An antibody Fv against a Cytophaga sorting-domain protein

The target, a secretion system C-terminal sorting domain-containing protein from Cytophaga: MSISTSLGHFIDLQLFANSYQLVNIKVYNLIGEKKLSLWEELNKGENKISIDVSGLSKGTYRITISYLNEKLKEERFTLY

The starting antibody: VH: QVQLVESGGGVVQPGRSLRLSCAASGFTFDSLLLHWIRQSPGKGLEWVAIIIGLGDFAYYADSVKGRFTISRDNSKNTLYLQMNSLRAEDTAVYYCAKLRVDKRSRTLMIFVWGQGTTVTVSS VL: DIQMTQSPSTLSTSVGDRVTITCRASQSIDSYLAWYQQKPGKAPKLLIYKASILDSGVPSRFSGSGSGTEFTLTISSLQPDDFATYYCQQADDEFTFGQGTKLEIK

Folding the sequences together gives this model.
Amino acid sequence: MSISTSLGHFIDLQLFANSYQLVNIKVYNLIGEKKLSLWEELNKGENKISIDVSGLSKGTYRITISYLNEKLKEERFTLY
Amino acid sequence: QVQLVESGGGVVQPGRSLRLSCAASGFTFDSLLLHWIRQSPGKGLEWVAIIIGLGDFAYYADSVKGRFTISRDNSKNTLYLQMNSLRAEDTAVYYCAKLRVDKRSRTLMIFVWGQGTTVTVSS
Amino acid sequence: DIQMTQSPSTLSTSVGDRVTITCRASQSIDSYLAWYQQKPGKAPKLLIYKASILDSGVPSRFSGSGSGTEFTLTISSLQPDDFATYYCQQADDEFTFGQGTKLEIK
């Protein structure tokens, strides 16, 4: 998974999926408050997901990708 | 219109098995998010199992793990729930259903429900 | 698990009344809530998703509101076809349903 900022109001996630998947994406601040939650369907192969972060303050966040509670991928990103 | 029709329900004793089927009419069974939901007087509506993709992944509620198996036969456009080691608390109307993610709101919803088939587990 | 609690459990009401049904989540689910209507002998039918968005073909007398932990379903002027049981469902994580609110004729 890679994360980049687009146009200052979005983050872009690059995700590879071995097959069709349903994922839940959550964004937390560093004290554990949930700031965003959304569902995405991933197609087999490369997926690009743009997330509107315009409502978030500058700072460091934790992003999680879960799959019906069974799998968790986690990264950090910083909004400048 | 698009309909999902469950079958295979019945009255069985505890410890027995049943296999539920769900057939689609009015469309090709090309949905990639299918699941079983049950409804009982004691517990209301409960998620049971979900199958994702063309059978790539299956997930189960804790109450049925190890006893129930969700599967699909794409050539017959049919979804299945194999229920083994049935217990009285499995008594419910079982629905098959289609999920989708609404692209605009990015929320998960159940947009098509089957008609339901009744399973009664009693001595 | 996120627990969903509906109130009231049963509501006796008359055609033409304004009806409000509430749903409370045990933790914040933002606006990820759906409402379903179920008539006897039938499967549930989606009414509202994302707390306030009406599904296609749902009459405009239905509306939803709320965010966080408190949500309402409102029927502005009850019609005979609206006597049914209503369920909320959180969609922030796995599926969890409320226990239902039965709307009966007075």
């Amino acid at each position: 998974m890679s994360i980049s900022t687009s146009l200052g109001h979005f983050i872009d996630l690059q995700l590879f999926a071995n097959s069709y998947q349903l994922v839940n994406i959550k964004v937390y601040n560093l004290i554990g408050e949930k700031k965003l939650s959304l569902w995405e369907e991933l197609n087999k192969g490369e997926n690009k997901i743009s997330i509107d972060v315009s409502g978030l303050s500058k700072g460091t966040y934790r992003i999680t990708i879960s799959y019906l509670n069974e799998k968790l991928k986690e990264e950090r990103f910083t909004l400048y | 219109q698009v309909q999902l029709v469950e079958s295979g329900g019945g009255v069985v004793q505890p410890g027995r098995s049943l296999r539920l089927s769900c057939a689609a009419s009015g469309f090709t069974f090309d949905s990639l998010l299918l699941h079983w939901i049950r409804q009982s007087p004691g517990k209301g509506l409960e998620w049971v199992a979900i199958i994702i993709g063309l059978g790539d992944f299956a997930y189960y509620a804790d109450s049925v793990k190890g006893r129930f198996t969700i599967s699909r036969d794409n050539s017959k456009n049919t979804l299945y729930l194999q229920m083994n080691s049935l217990r009285a608390e499995d008594t419910a109307v079982y629905y098959c259903a289609k999920l989708r993610v609404d692209k605009r709101s990015r929320t998960l919803m159940i947009f098509v429900w089957g008609q339901g088939t009744t399973v009664t587990v009693s001595s | 698990d996120i627990q969903m609690t509906q109130s009231p459990s049963t509501l006796s009401t008359s055609v033409g009344d304004r009806v409000t049904i509430t749903c409370r989540a045990s933790q914040s689910i933002d606006s990820y809530l759906a409402w379903y209507q179920q008539k006897p002998g039938k499967a549930p039918k989606l009414l509202i998703y994302k707390a306030s968005i009406l599904d296609s073909g749902v009459p405009s007398r239905f509306s939803g509101s709320g965010s966080g932990t408190e949500f309402t379903l409102t029927i502005s002027s009850l019609q005979p076809d609206d006597f049914a049981t209503y369920y909320c469902q959180q969609a922030d994580d796995e599926f969890t349903f409320g226990q239902g609110t039965k709307l009966e004729i007075k």

Heavy- and light-chain residues carry the prefixes H: and L: and are numbered sequentially along each chain; unprefixed residues are the target's. Nothing was measured experimentally, and all structures and binding effects are computational predictions.

The site centred on the strand from Leu36 to Glu41 and nearby Leu22. Heavy CDR3 lay along this strand, heavy CDR1 and CDR2 covered Tyr20, Tyr67 and Leu68, and the light chain reached Lys26, Lys34 and Asn69. Each mutant was built from and compared with the parent, the best design so far.

The first mutant, L:alanine 91 to asparagine with L:glutamate 94 to arginine, was predicted to be neutral. L:Asn91 kept the hydrogen bond to Trp39, which used the binder's backbone. In CDR3, L:Arg94 traded a hydrogen bond with Asn69 for packing on Leu68. The parent was retained.

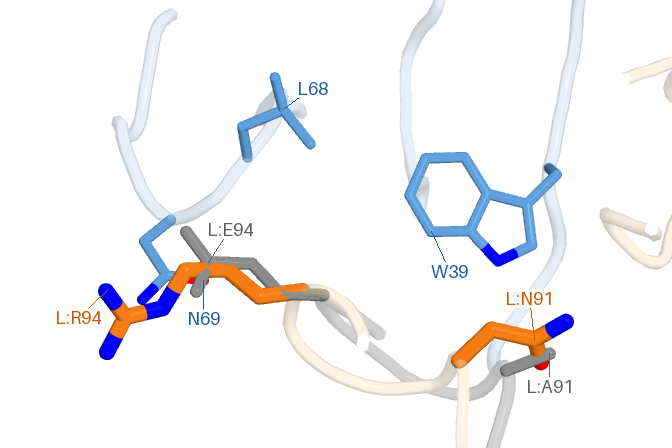
L:alanine 91 to asparagine and L:glutamate 94 to arginine near Trp39, Leu68 and Asn69, with old side chains gray, new ones orange and target residues blue. Each close-up shows one of several predicted models, with close polar atoms joined by dashes; the text follows the consensus of the predictions, so the two can differ.

Changing H:valine 101 to alanine, H:arginine 106 to lysine and H:threonine 107 to aspartate was predicted to be strongly deleterious. H:Val101 had packed on Trp39 and Glu41, while H:Arg106 had formed a salt bridge with Glu40 and hydrogen bonds to the Trp39 and Ser50 backbones. The mutant could not be placed reliably, leaving the cause uncertain.

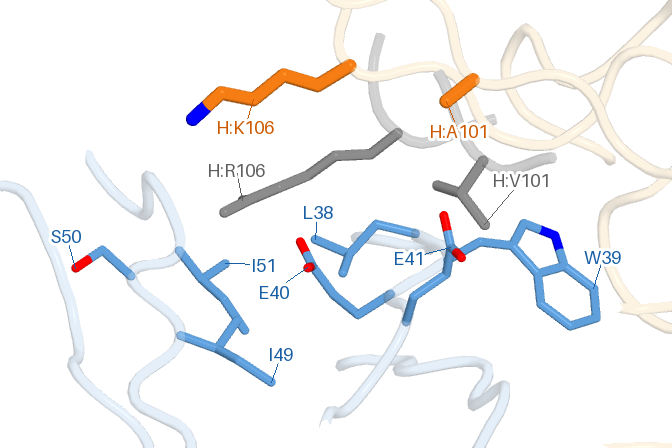
H:arginine 106 to lysine and H:valine 101 to alanine, overlaid on the parent's pose near Trp39, Glu40 and Ser50.

H:leucine 33 to glutamate, paired with H:threonine 107 to leucine, was predicted to be deleterious. In CDR1, H:Glu33 gained a hydrogen bond to Tyr67 but lost contact with Glu41, and CDR2 lost some packing. A charge beside hydrophobic Leu22 may have been costly. H:Leu107 made no lasting contact.

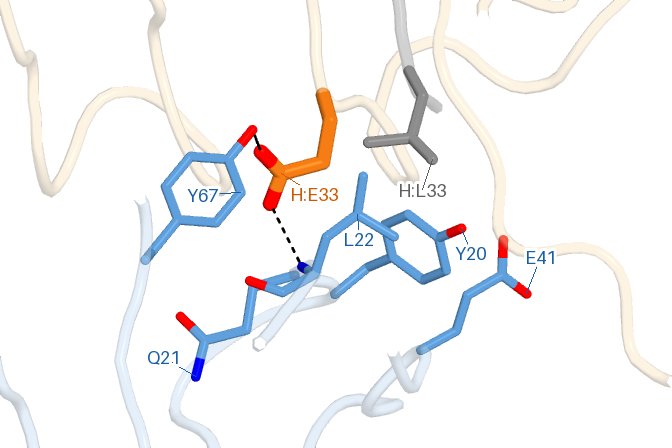
H:leucine 33 to glutamate among Tyr20, Leu22, Glu41 and Tyr67.

For L:tyrosine 32 to glycine with L:aspartate 92 to glutamine, the prediction was neutral, so the parent stayed. L:Gly32 gave up Ser37, and L:Gln92 kept its hydrogen bond there but lost salt bridges to Lys26 and Lys34. Neighbouring L:Asp93 took over the Lys26 bridge, perhaps compensating in part.

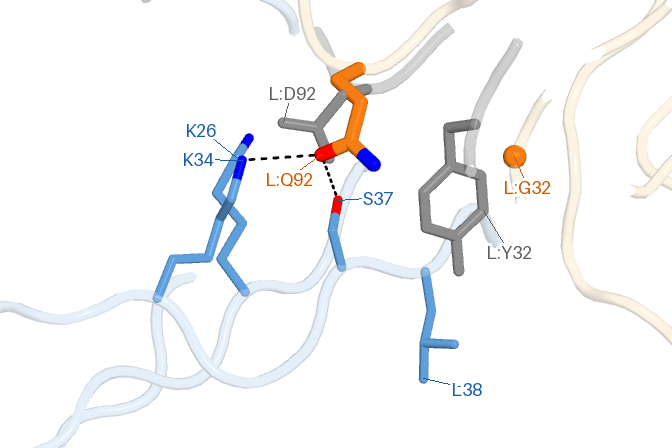
L:aspartate 92 to glutamine and L:tyrosine 32 to glycine near Lys26, Lys34 and Ser37.

The next mutant combined H:leucine 32 to phenylalanine, H:leucine 33 to arginine, H:tyrosine 59 to arginine and L:aspartate 92 to glutamate, and was predicted to be deleterious. L:Glu92 kept both salt bridges but lost Ser37. Packing on Tyr20 thinned, and H:Arg59 exchanged packing on Tyr67 and Leu68 for a hydrogen bond to the Leu68 backbone. Charges may have been poor replacements for these packing side chains.

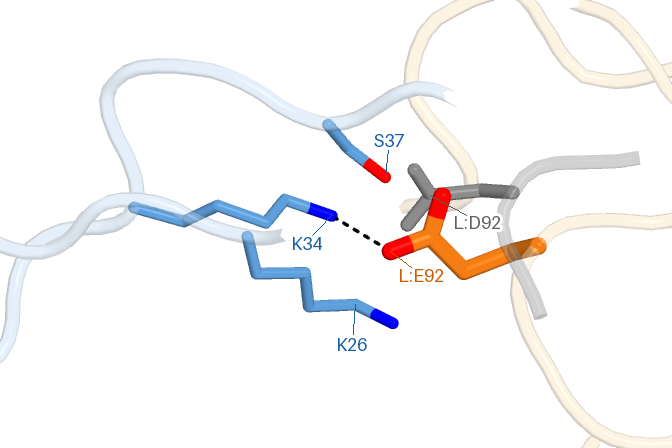
L:aspartate 92 to glutamate near Lys26, Lys34 and Ser37.

Together, H:phenylalanine 57 to arginine, H:arginine 106 to glutamine, H:leucine 108 to aspartate and L:serine 28 to glycine were predicted to be severely deleterious. No dependable binding arrangement emerged. The substitutions removed the charge facing Glu40 and put charges where hydrophobic side chains had covered Tyr67, Leu22 and Trp39; any of these could have mattered.

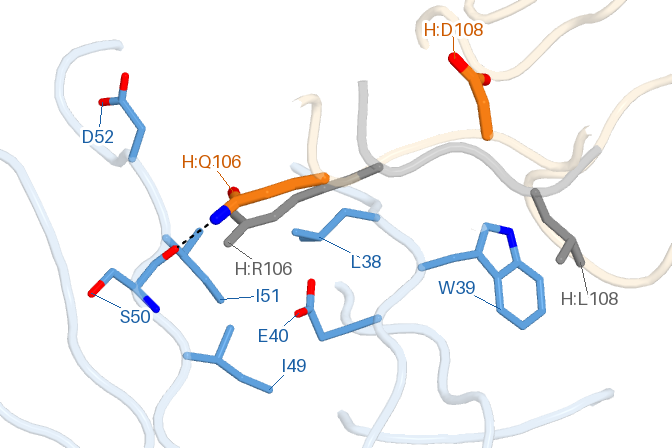
H:arginine 106 to glutamine and H:leucine 108 to aspartate near Leu38, Trp39 and Glu40.

H:glycine 53 to alanine, H:phenylalanine 57 to tyrosine, H:arginine 106 to serine and L:aspartate 92 to glutamate formed a set predicted to be strongly deleterious. H:Ser106 preserved the backbone pairing with Trp39 but lost Glu40 and Ser50, suggesting that arginine's reach and charge counted. H:Tyr57 also let go of Gln21 and Tyr67, and L:Glu92 held only Lys34.

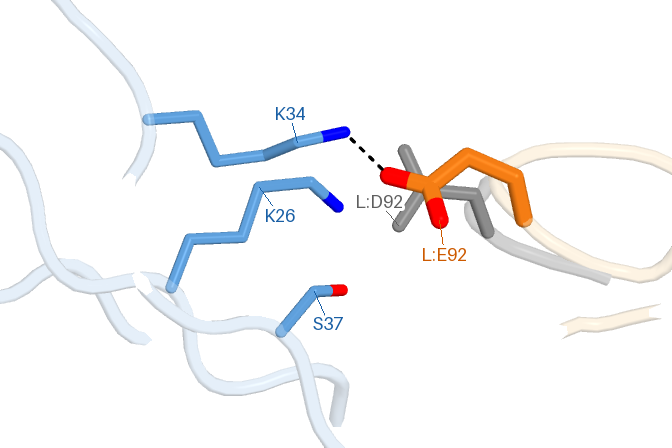
L:aspartate 92 to glutamate beside Lys26, Lys34 and Ser37.

With H:aspartate 56 to glutamine, H:phenylalanine 57 to tryptophan and H:valine 101 to threonine, the predicted effect was deleterious. H:Thr101 kept valine's packing and added a hydrogen bond to Glu41. H:Gln56 left Ser19, to which H:Trp57 now hydrogen-bonded while losing Gln21. These exchanges did not clearly explain the decline.

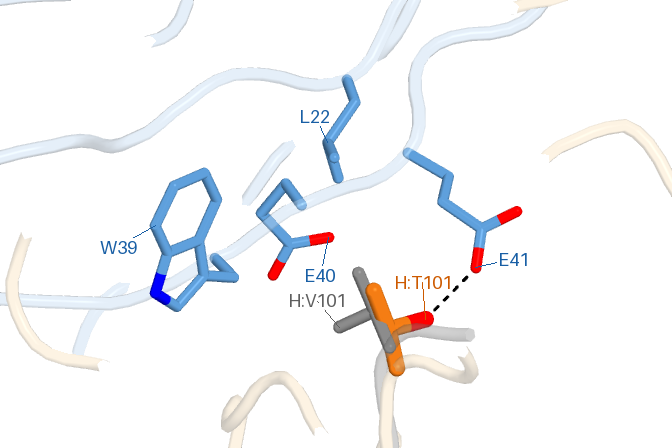
H:valine 101 to threonine near Trp39 and Glu41.

Substituting H:isoleucine 50 to glutamate and L:aspartate 92 to serine was predicted to be deleterious. L:Ser92 hydrogen-bonded to Asn24 and Lys34, and L:Asp93 again picked up Lys26. Since losing the salt bridges at L:92 had been tolerated before, suspicion fell on H:Glu50, a charge near Leu68, despite its new hydrogen bond to Tyr67.

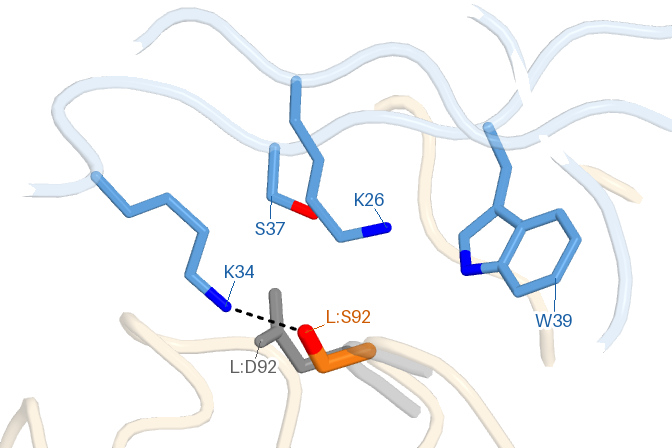
L:aspartate 92 to serine near Lys26, Lys34 and Ser37.

Next came H:leucine 32 to lysine, H:leucine 99 to glutamine, H:valine 101 to tyrosine and H:leucine 108 to isoleucine, jointly predicted to be beneficial. H:Tyr101 extended valine's packing to Leu22 and Glu40 and hydrogen-bonded to the Trp39 backbone, as a broad ring with a hydroxyl can. H:Lys32 and H:Ile108 kept the old contacts, and H:Gln99 only grazed Leu22. The tyrosine was a plausible contributor, though never tested alone. This mutant became the parent.

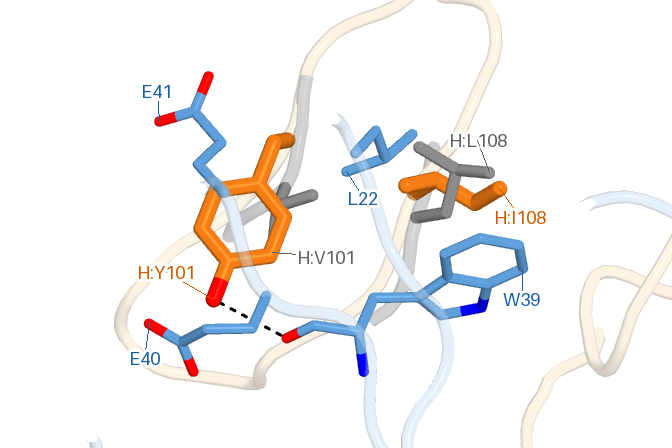
H:valine 101 to tyrosine and H:leucine 108 to isoleucine against Leu22, Trp39, Glu40 and Glu41.

In CDR2, H:isoleucine 52 to methionine with H:glycine 53 to arginine was predicted to be deleterious. H:Arg53 packed on Tyr20, but H:Met52 and H:Lys32 lost that residue, and contacts with Ser19 and Gln21 disappeared. The long arginine may have crowded its neighbours.

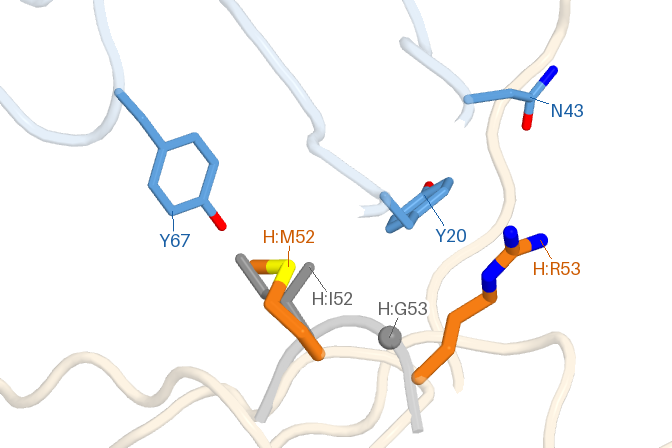
H:isoleucine 52 to methionine and H:glycine 53 to arginine near Tyr20 and Tyr67.

The combination of H:arginine 106 to glutamate, H:isoleucine 108 to alanine and L:serine 28 to isoleucine was predicted to be highly deleterious. H:Glu106 lost the Ser50 bond and set a negative charge beside Glu40, probably turning attraction into repulsion. The small H:Ala108 no longer reached Leu22, while L:Ile28 kept its backbone bond to Lys34.

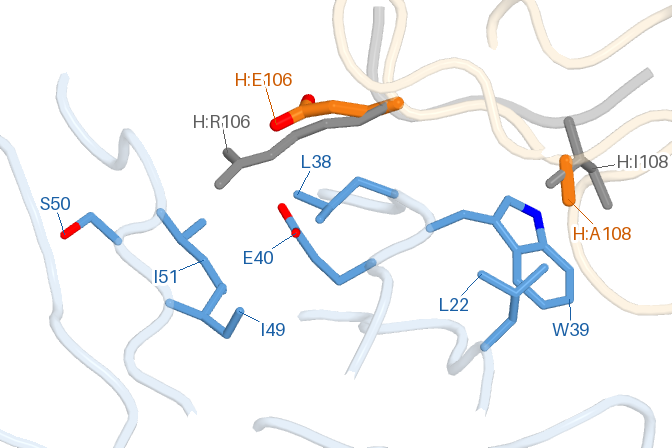
H:arginine 106 to glutamate and H:isoleucine 108 to alanine near Leu22, Trp39 and Glu40.

For H:isoleucine 52 to aspartate, H:leucine 54 to serine and L:tyrosine 32 to asparagine, the prediction was beneficial, and all three were carried forward. H:Asp52 replaced packing on Tyr20 and Tyr67 with a hydrogen bond to Tyr67, and H:Phe57 gained packing there. L:Asn32 gave up Leu38 and Trp39 but hydrogen-bonded to both the backbone and side chain of Ser37. Short polar groups may have suited these hydroxyl-bearing partners. H:Ser54 made no persistent contact.

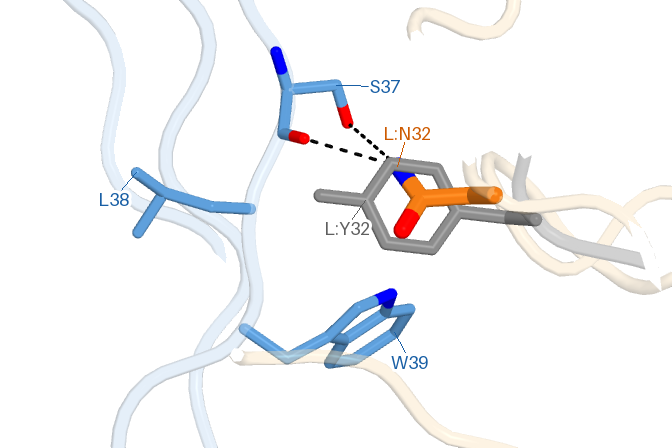
L:tyrosine 32 to asparagine beside Ser37, Leu38 and Trp39.

H:glycine 55 to isoleucine together with H:phenylalanine 111 to aspartate was predicted to be beneficial, giving a new parent. H:Ile55 packed on Tyr67, where glycine had offered no side chain. Position H:111 had no stable target contact before or after, so any effect it had was presumably indirect.

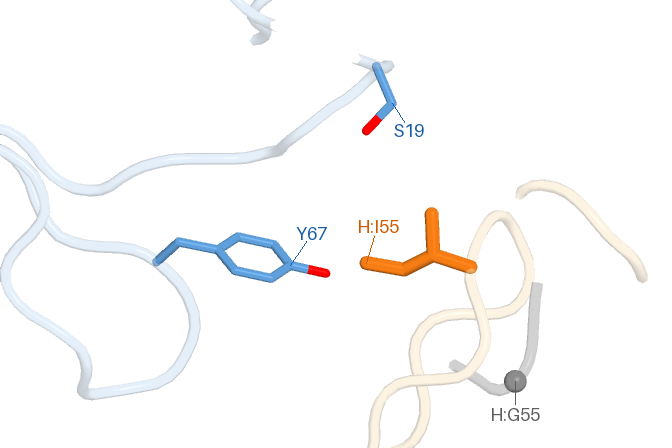
H:glycine 55 to isoleucine near Ser19 and Tyr67, with the previous binder overlaid on the new pose.

Changing H:serine 54 to glycine and H:isoleucine 55 to threonine was predicted to be neutral and was not adopted. H:Gly54 lost a marginal contact with Tyr20, and H:Thr55 hydrogen-bonded to Tyr67 instead of packing on it. Either way of engaging this tyrosine seemed acceptable.

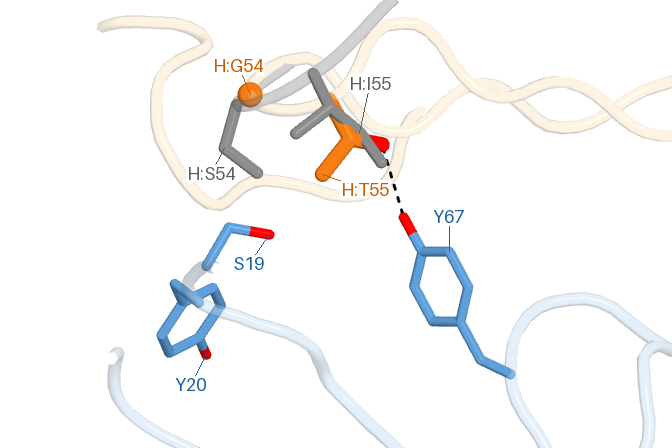
H:isoleucine 55 to threonine and H:serine 54 to glycine near Ser19, Tyr20 and Tyr67.

The best design carried H:Lys32, H:Asp52, H:Ser54, H:Ile55, H:Gln99, H:Tyr101, H:Ile108, H:Asp111 and L:Asn32. It was predicted to be far better than the start, with a confidently modelled interface.

Its sequence: VH: QVQLVESGGGVVQPGRSLRLSCAASGFTFDSKLLHWIRQSPGKGLEWVAIIDGSIDFAYYADSVKGRFTISRDNSKNTLYLQMNSLRAEDTAVYYCAKQRYDKRSRTIMIDVWGQGTTVTVSS VL: DIQMTQSPSTLSTSVGDRVTITCRASQSIDSNLAWYQQKPGKAPKLLIYKASILDSGVPSRFSGSGSGTEFTLTISSLQPDDFATYYCQQADDEFTFGQGTKLEIK

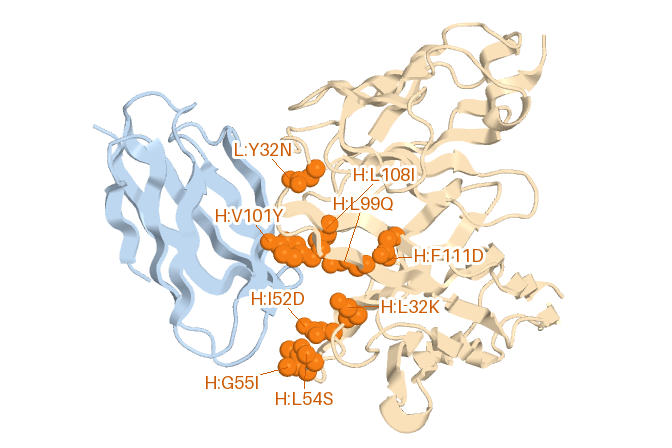
The final complex, with the target pale blue, the binder pale orange and side chains differing from the start as orange spheres.

The predictions favored a heavy CDR3 gripping the Trp39 strand, with arginine at H:106 for Glu40 and Ser50, tyrosine at H:101 across Leu22 and Trp39 to Glu41, and a branched hydrophobic residue at H:108. Around Tyr67 and Leu68, they favored aspartate at H:52, isoleucine or threonine at H:55 and phenylalanine at H:57. In the light chain, L:Asn32 suited Ser37 and L:Asp92 paired with Lys26 and Lys34, although both positions tolerated some change.

The clearest thing to avoid was replacing H:Arg106, since every mutant that did so was predicted to be strongly deleterious. Charges at H:33 and H:50 and replacements of H:Phe57 also appeared only in poorer mutants. Because substitutions always came in groups, these preferences remained inferences.